Substitutions in a minibinder against a MerR regulator

The target was a DNA-binding transcriptional regulator of the MerR family. Its site consisted of helices and short loops, where a hydrophobic patch of phenylalanine, leucine, alanine and methionine was bordered by polar and charged side chains.

Target sequence: MTIGDFARHGRVSVRMLRHYDGLGLLRPAHVDSATGYRYYDARQLWDLNQIVALKDLGFSLDQVGALRAADLSTDQLRGLLTMRRAELEAELADRESRLLEVESRLRALELEDQSAFDIVVKELPAVRLVALTATAATFTPEDIGPVIRPLCAELGDRLSAATVRPTGHLVCFYARVPDRRNSPDDRQADEDEVRIHAAVPADVSPGDELNGLIVVDLPATSAATTIHRGPMSGVLPAWQALARWVDENRRQSGRPSRELYLESPEDESHWVTELQEPLA

Starting binder, 89 residues: GIKVITVSITDKKLKKQEEDAKTFADILLKVLKKSPDIKNPKIVIEPSPNGKSIRVRVQIGDKEFEVEDGSELFKLLIAILIYIKKRRR

Here is the predicted structure of the unmutated complex.
């Protein structure tokens, strides 16, 4: 049949058929040497339908060509489409994660008025803490949360077993591994690892039996502080407000940053956490 | 011949990726059997170093292809099929 008849039966344009011929994707069965007219066999409608179906699934023409050259069985095509589904599901999950990040940043911009955060400079006394530590792969909430929650529970158990009575609130603080020797932009083999400390103040001596808990002494320091109310998943705007305040007031951070958990009821919407950024 | 090496994968969380990797290998084997100019191709399916996914490595001639995440197997397979098709010329 002529290219025009074939196009009509295949519901594609003549221009598209010429394009497929040029790409070697679907060639005419015969080309008249005298006129150059293209003639297609009716059996090629099956080949055209396969090309159109794959294209409608979002494959590029180069991909369609490679798939057809592979001459897959029905079972193999099913397996390939299953792999495509897995790829699309992973892409969807990634896009959902990025959308959540964008929404978080939009929310942060709506809260990003330094006058909306009550920042108070306090003098923090030197404190002796009893701590338990664990390592998270990165500083992201996805990596921190699964580590810090069991860490705090284990801290409570060990305090009870060692008969250690806290003299104040839970304090969490974070350090890079290794901590102070590398500049903030050092990325050699650290892989952004973070050492998480979950700690409470306690009256202990270095020789006491502490059931595997360590003693950490934090020096007295001046700190910029603010109160975060609600779940820690929303804490980033408050930390950023503190960071901006420190920079705008020409100060330097004197590590480590601390989270003091003033109230932690079962309903996280009622949590009250004081954020403390030491000043150098 | 064609050398396929599958390292034992016992983690139940990786079962789906393992099934996809077996399907990947089955398709690629069929295509490689039709391409006798490719000598001693090698396919390795193993747990990734982080233990959270499956790593698949394919060597065809001097070219090596690799992914460390089973969700990328489709892209890997397509890239290899395009490479093999172009090599037949």
């Amino acid at each position: 049949m002529t290219i025009g008849d074939f196009a009509r039966h295949g519901r594609v344009s003549v221009r598209m058929l010429r394009h497929y011929d040029g790409l070697g994707l679907l060639r005419p069965a015969h080309v008249d040497s005298a006129t150059g007219y293209r003639y297609y066999d009716a059996r090629q409608l099956w080949d055209l339908n396969q090309i159109v179906a794959l294209k409608d699934l979002g494959f590029s023409l180069d991909q369609v060509g490679a798939l057809r050259a592979a001459d897959l069985s029905t079972d193999q095509l099913r397996g390939l489409l299953t792999m495509r589904r897995a790829e699309l599901e992973a892409e969807l999950a990634d896009r959902e994660s990025r959308l959540l990040e964008v929404e978080s940043r939009l929310r942060a911009l709506e809260l990003e008025d330094q006058s909306a955060f009550d920042i108070v400079v306090k003098e923090l006394p030197a404190v002796r803490l009893v701590a338990l530590t664990a390592t998270a792969a990165t500083f992201t909430p996805e990596d921190i949360g699964p580590v810090i929650r069991p860490l705090c529970a284990e801290l409570g158990d060990r305090l009870s077993a060692a008969t250690v009575r806290p003299t104040g609130h839970l304090v969490c603080f974070y350090a890079r591994v290794p901590d102070r020797r590398n500049s903030p932009d050092d990325r050699q083999a650290d892989e952004d690892e973070v050492r998480i400390h979950a700690a409470v103040p306690a009256d202990v001596s270095p020789g006491d039996e502490l059931n595997g808990l360590i003693v950490v002494d934090l020096p007295a320091t001046s700190a910029a502080t603010t109160i975060h109310r609600g779940p820690m998943s929303g804490v980033l705007p408050a930390w950023q407000a503190l960071a901006r305040w420190v920079d705008e007031n020409r100060r330097q951070s004197g590590r480590p940053s601390r989270e003091l958990y003033l109230e932690s009821p079962e309903d996280e919407s009622h949590w009250v956490t004081e954020l403390q950024e030491p000043l150098a | 011949g064609i050398k396929v090496i599958t390292v034992s994968i016992t983690d139940k969380k990786l079962k789906k990726q393992e099934e996809d990797a077996k399907t990947f290998a089955d398709i690629l084997l069929k295509v490689l059997k039709k391409s006798p100019d490719i000598k001693n191709p090698k396919i390795v399916i193993e747990p990734s170093p982080n233990g959270k996914s499956i790593r698949v490595r394919v060597q065809i001639g001097d070219k090596e292809f690799e992914v460390e995440d089973g969700s990328e197997l489709f892209k890997l397979l397509i890239a290899i099929l395009i490479y093999i098709k172009k090599r037949r010329r």

All structures and changes in binding described here were computed, and none was measured.

The starting binder met the target with two helices. On the first, I27 lay against target Q76 and L80, while K30 hydrogen-bonded to target Q76 and the backbone of D71. On the second, F74 sat among target F59, L80, M83, R84 and E87, with L77, I78 and L81 extending the nonpolar face. Each step was made from, and compared with, the best design up to that point, called the parent.

Step 1 was I78M, in the second helix, where isoleucine had touched target Q63 and L67. Predicted binding was improved, and the variant became the parent. Methionine kept both contacts and also reached target L80, although the salt bridges made by binder K34 and K75 were lost. A flexible, unbranched side chain probably fitted this surface more easily than isoleucine, which branches next to the backbone.

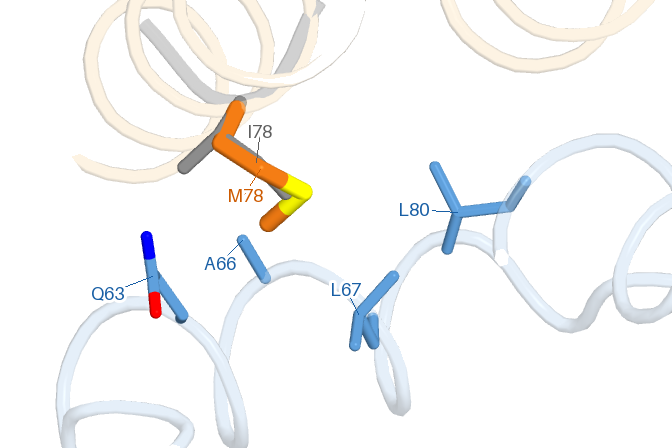
I78M is shown with the old side chain in gray, the new one in orange, and target Q63, A66, L67 and L80 in blue. The close-ups each come from a single predicted structure, whose polar contacts are dashed; only those that persist from model to model count as bonds in the text.

Step 2, L81F, replaced a leucine one turn farther along that only grazed target A66. The variant underperformed in silico and was set aside. Phenylalanine rested against target A66 and A70, but binder D20 and T23 both lost contact with target M83. The larger ring may have shifted the binder, gaining local contact at the expense of the first helix.

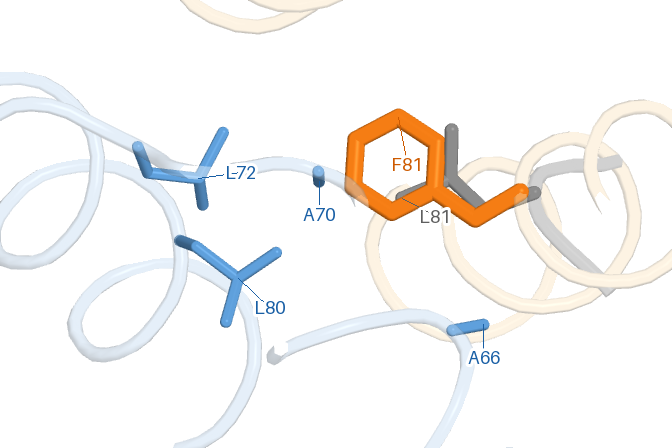
L81F is shown with target A66, A70, L72 and L80.

Step 3 introduced K52R at a loop lysine that had no lasting contact with the target. Predicted binding was essentially unchanged, and the parent was kept. Arginine also stayed clear of the target, so the exchange of one positive side chain for another probably had little to act on.

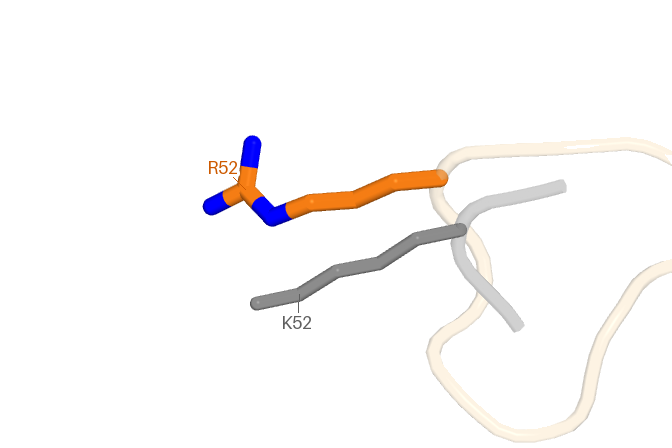
K52R is shown with no target residue close enough to draw.

In step 4, K75R altered a second-helix lysine that brushed target E87. The substitution was predicted to be tolerated but was not carried forward. Arginine made the same marginal contact and formed no salt bridge, while binder T23 lost contact with target M83. An opposite charge nearby was apparently not enough to secure an ion pair.

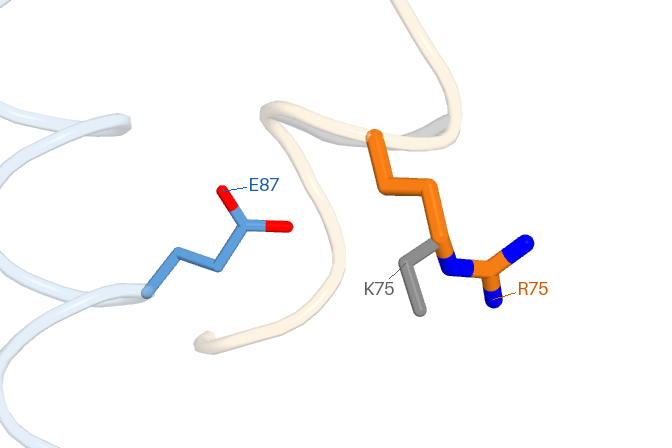
K75R is shown beside target E87.

Step 5 combined D20S/F24K/K30F/F74N. In the parent, D20 touched target M83 and F24 grazed it, K30 hydrogen-bonded to target D71 and Q76, and F74 lay against target F59, L80, M83 and R84. The variant scored far below the parent and was discarded. It could not be placed reliably on the target, so no new contacts could be assigned. Putting polar groups on the hydrophobic patch while removing the lysine's hydrogen bonds was a plausible cause, but no single substitution could be blamed.

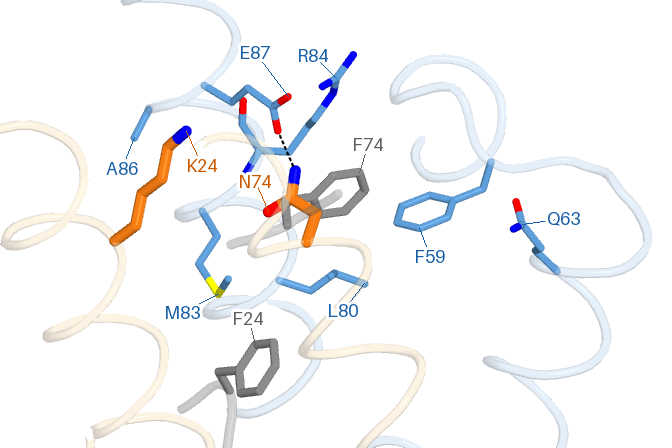
F74N and F24K are shown with target residues including F59, L80, M83 and R84.

Step 6 was K34R, at the end of the first helix, where lysine hydrogen-bonded to the backbone of target A70. The variant scored about level with the parent, which was retained. Arginine bonded to the backbones of both A69 and A70 of the target. The added bond may have been worth little at the rim of the site, where water competes for the same groups.

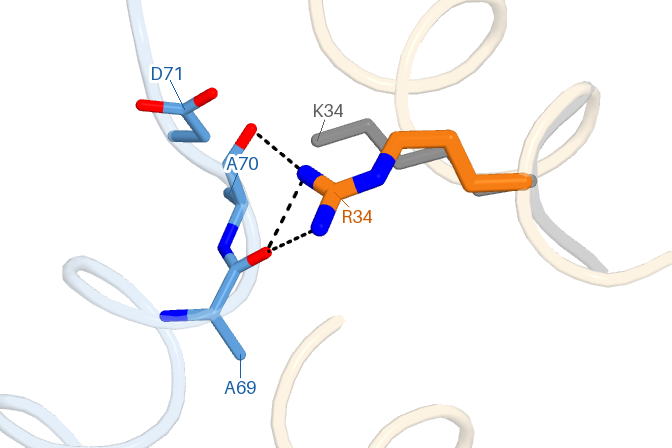
K34R is shown with target A69, A70 and D71.

Step 7, F74L, replaced the ring that lay against target F59, L80, M83 and R84. This variant outperformed the parent in silico and took its place. Leucine kept all of those partners except L80. In the first helix, binder F24, K30 and K34 gained packing against target M83, Q76 and A69, respectively, while binder T23, D26 and V31 lost contacts. A smaller side chain that was still hydrophobic may have let the two helices settle more favorably.

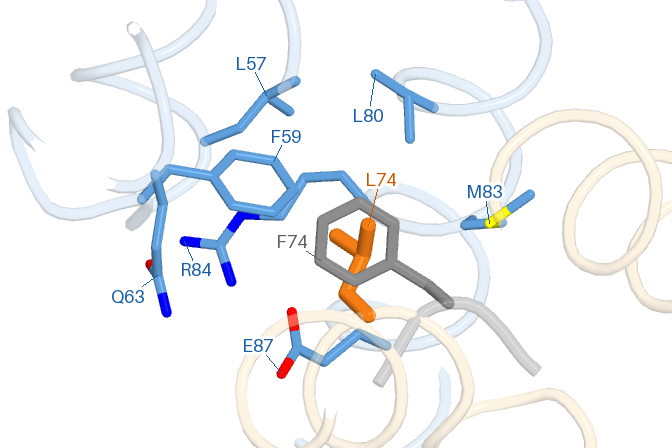
F74L is shown with target residues including F59, L80, M83 and R84.

Step 8 applied K52R to the new parent, in which the loop lysine still lay away from the interface. Predicted binding stayed about the same, and the substitution was not kept. As before, arginine found no steady partner on the target.

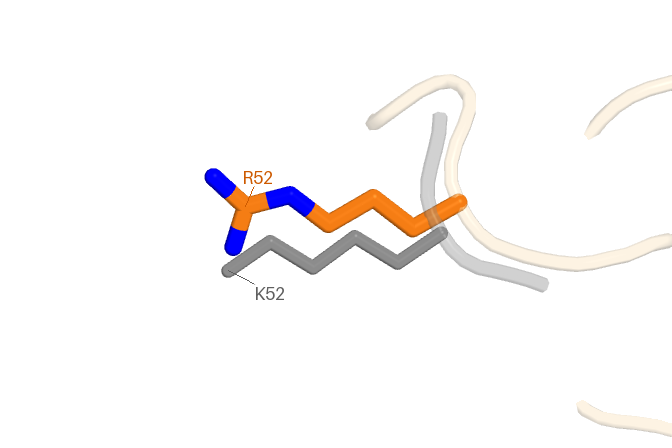
K52R is shown without target residues, none being nearby.

In step 9, L73V shortened a second-helix residue that rested against target M83. Predicted binding was greatly reduced, so leucine stayed. Valine still touched M83, but binder F24 no longer did. Valine's shorter reach and poorer fit to a helix may have loosened the packing around the methionine, although the contacts alone hardly explained so large a loss.

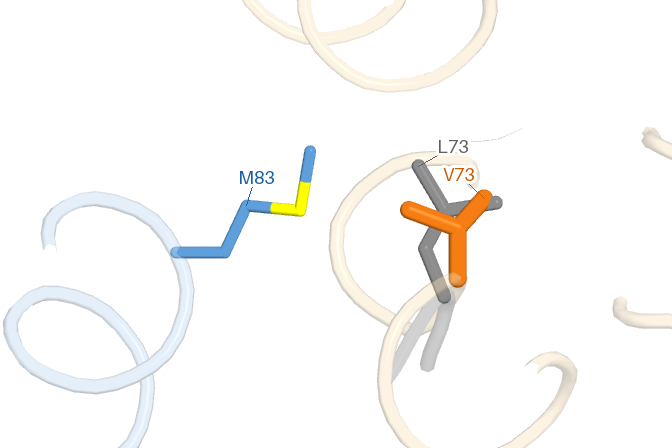
L73V is shown beside target M83, with the old binder laid onto the new pose.

Step 10 was R87K, near the end of the second helix, where arginine made no persistent target contact. The variant was equivalent by the score and was not adopted. Lysine preserved the charge and likewise left the target alone, which probably accounted for the result.

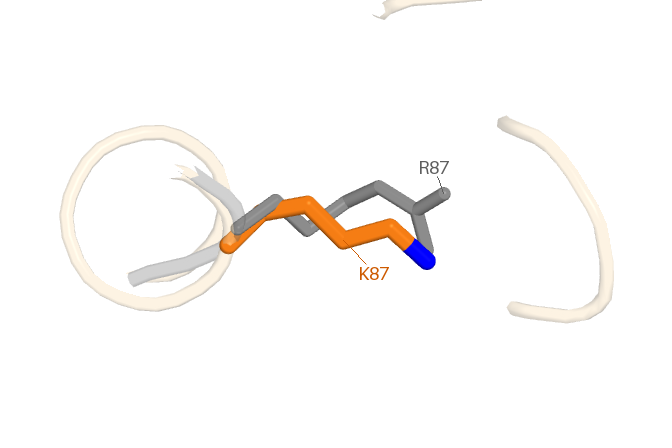
R87K is shown with no target residue in drawing range.

Step 11 combined I27Y/K30L/L74F/L77A. Binder I27 had touched target L72, Q76 and L80, and K30 had bonded to target D71 and Q76. Binder L74 and L77 both met target F59, with L74 also reaching M83 and R84. The combination was predicted to be severely damaging and was dropped. No dependable binding arrangement emerged. Phenylalanine at position 74 had been compatible with earlier complexes, so that reversion alone seemed an unlikely explanation. Crowding at position 27, lost hydrogen bonds at 30 and a cavity at 77 could all have contributed.

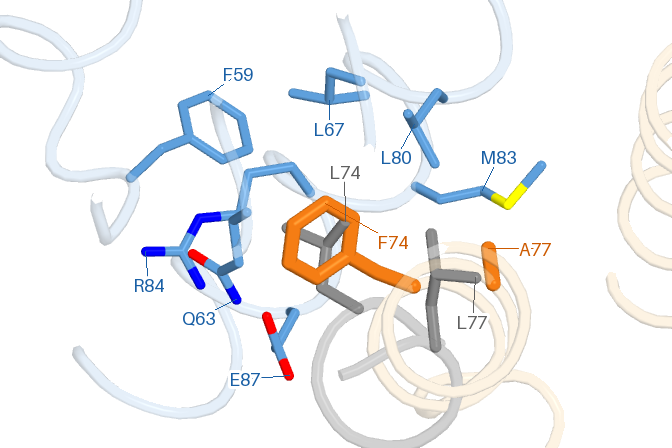
L74F and L77A are shown with target residues including F59, L67, L80 and M83.

Step 12, V7R, changed a valine in the binder's first strand that had no stable contact with the target. The variant was far inferior by the score, and the parent stood. Arginine did not engage the target either, yet the first-helix contacts shifted, reversing the gains and losses seen there in step 7. A long, charged side chain may have disturbed the fold supporting the helices, though direct contacts offered no explanation.

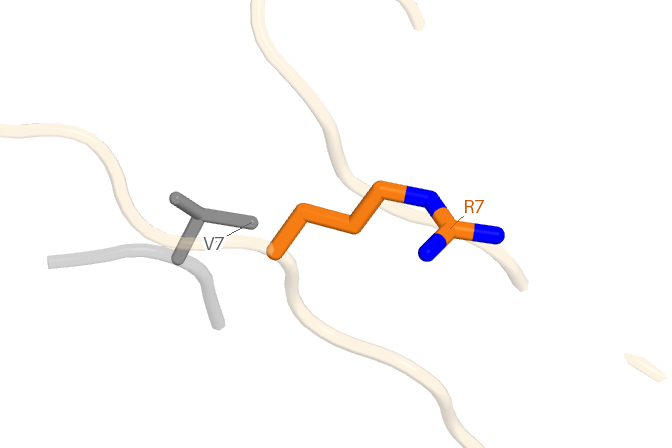
V7R is shown with no target residue near enough to include.

Step 13 made the single substitution K30I. The lysine had hydrogen-bonded to the backbone of target D71 and to Q76, and had also lain along Q76. The variant scored far below the parent and was rejected. Isoleucine touched target A70 but made neither hydrogen bond, and binder K34 lost contact with target A69. This polar edge of the site appeared to need a long hydrogen-bond donor, which a hydrocarbon side chain could not replace.

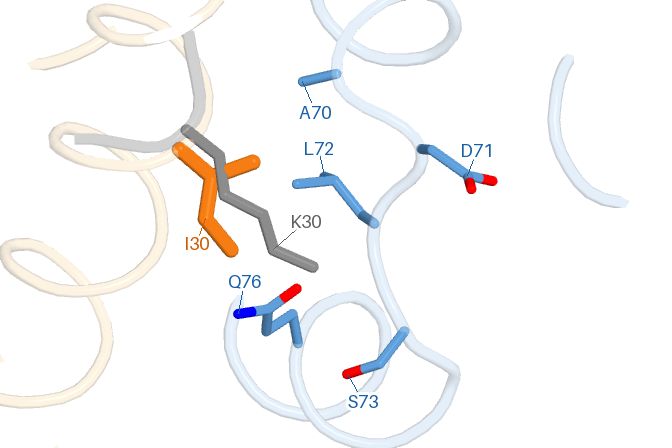
K30I is shown with target A70, D71, L72, S73 and Q76.

Step 14 combined D26S/S35F/K52R/K85I. In the first helix, D26 only skimmed target Q76, while loop residues S35 and K52 had no steady target partners. In the second helix, K85 lay against target D62 and formed a salt bridge with it. The set was predicted to be advantageous, and all four substitutions entered the parent. S26 hydrogen-bonded to target Q76, I85 touched target D62 and Q63, and F35 and R52 remained off the interface. Binder V31 regained target A70, while binder D20 and K30 lost some packing. The new contacts at 26 and 85 were plausible sources of the gain, since K52R alone had been neutral, but the credit could not be divided.

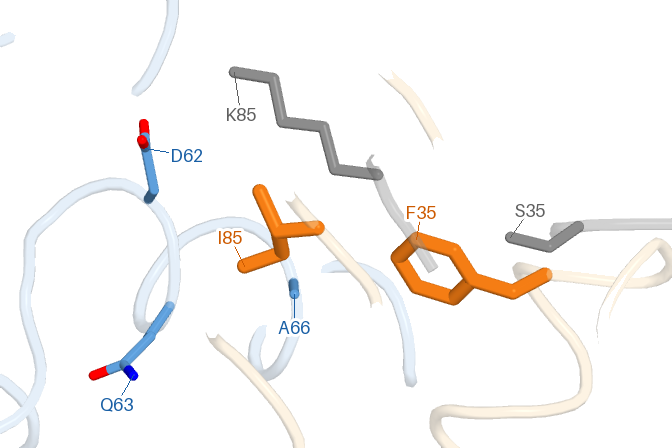
K85I and S35F are shown with target D62, Q63 and A66.

Step 15 introduced T10E/E18L/E68D/M78Q. Of the old residues, only M78 engaged the target, by then lying against G58 and F59 and sharing a backbone hydrogen bond with Q63. Predicted binding was about unchanged, and none of the four was kept. Glutamine preserved the F59 and Q63 contacts and hydrogen-bonded to the backbone of G58, while binder D20 gained contacts with target T82 and M83. Glutamine's resemblance to methionine suggested that shape mattered more than hydrophobicity here, although the other substitutions could have masked an effect.

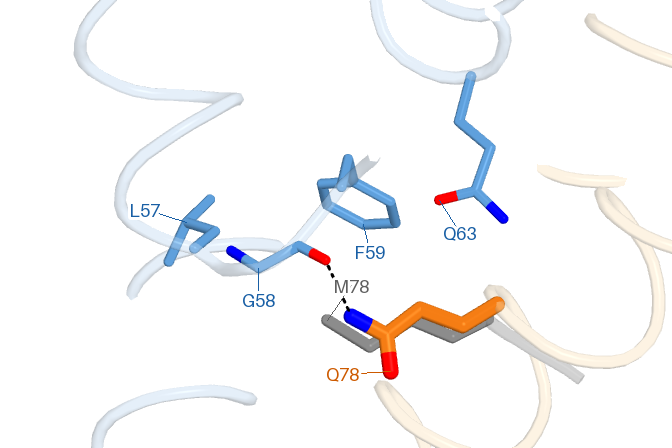
M78Q is shown with target L57, G58, F59 and Q63.

Step 16 returned to K75R, with the lysine still at the fringe of target E87. The variant matched the parent in silico and did not replace it. Arginine again only brushed E87, and binder V31 lost contact with target A70. Position 75 seemed too peripheral for the choice between these residues to matter.

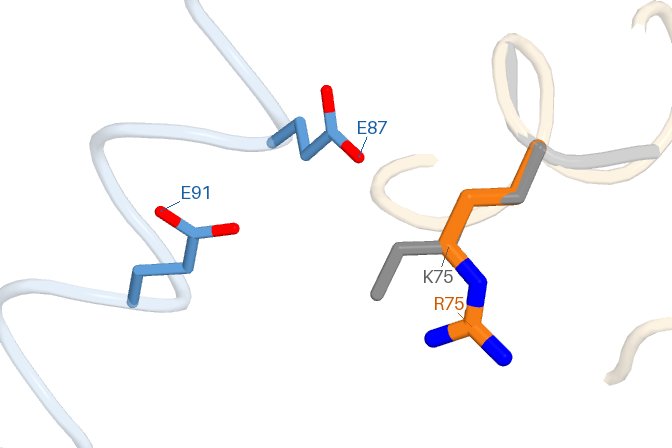
K75R is shown with target E87 and E91.

The best design overall came from step 14. It carried D26S/S35F/K52R/F74L/I78M/K85I, scored far above the starting binder and had a confidently predicted interface.

Final sequence: GIKVITVSITDKKLKKQEEDAKTFASILLKVLKKFPDIKNPKIVIEPSPNGRSIRVRVQIGDKEFEVEDGSELLKLLMAILIYIIKRRR

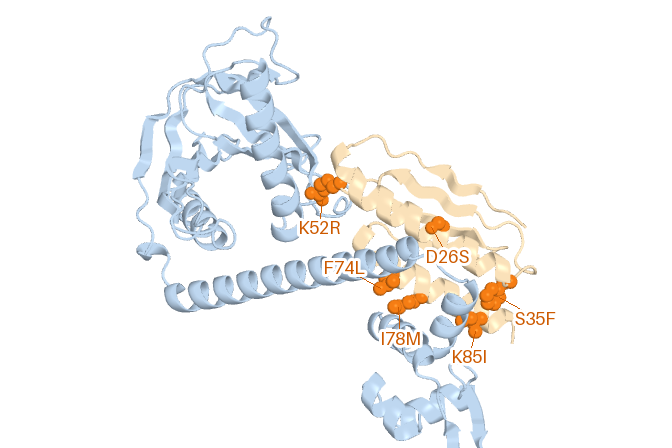
The final complex is shown with the target in pale blue, the binder in pale orange, and the side chains that differ from the start as orange spheres.

Taken together, the predictions favored a binder that covered target F59, L67, L72, L80 and M83 with a hydrophobic face built from F24, I27, L73, L74, L77, M78 and L81. Fit counted for more than bulk: leucine was preferred to phenylalanine at positions 74 and 81, and strongly preferred to valine at 73. Position 78 suited a long, unbranched side chain such as methionine, with glutamine tolerated in one combination.

Around that face, the predictions favored keeping binder K30 to hydrogen-bond with target D71 and Q76. Serine at 26 and isoleucine at 85 were supported only as part of a group, and binder R89 supplied a salt bridge to target D62 in the final model. Lysine and arginine were interchangeable at binder positions 34, 52, 75 and 87. The changes to avoid were a hydrophobic residue at 30, arginine in place of the strand valine at 7, and combinations that removed the K30 hydrogen bonds while reshaping the hydrophobic face or making it polar.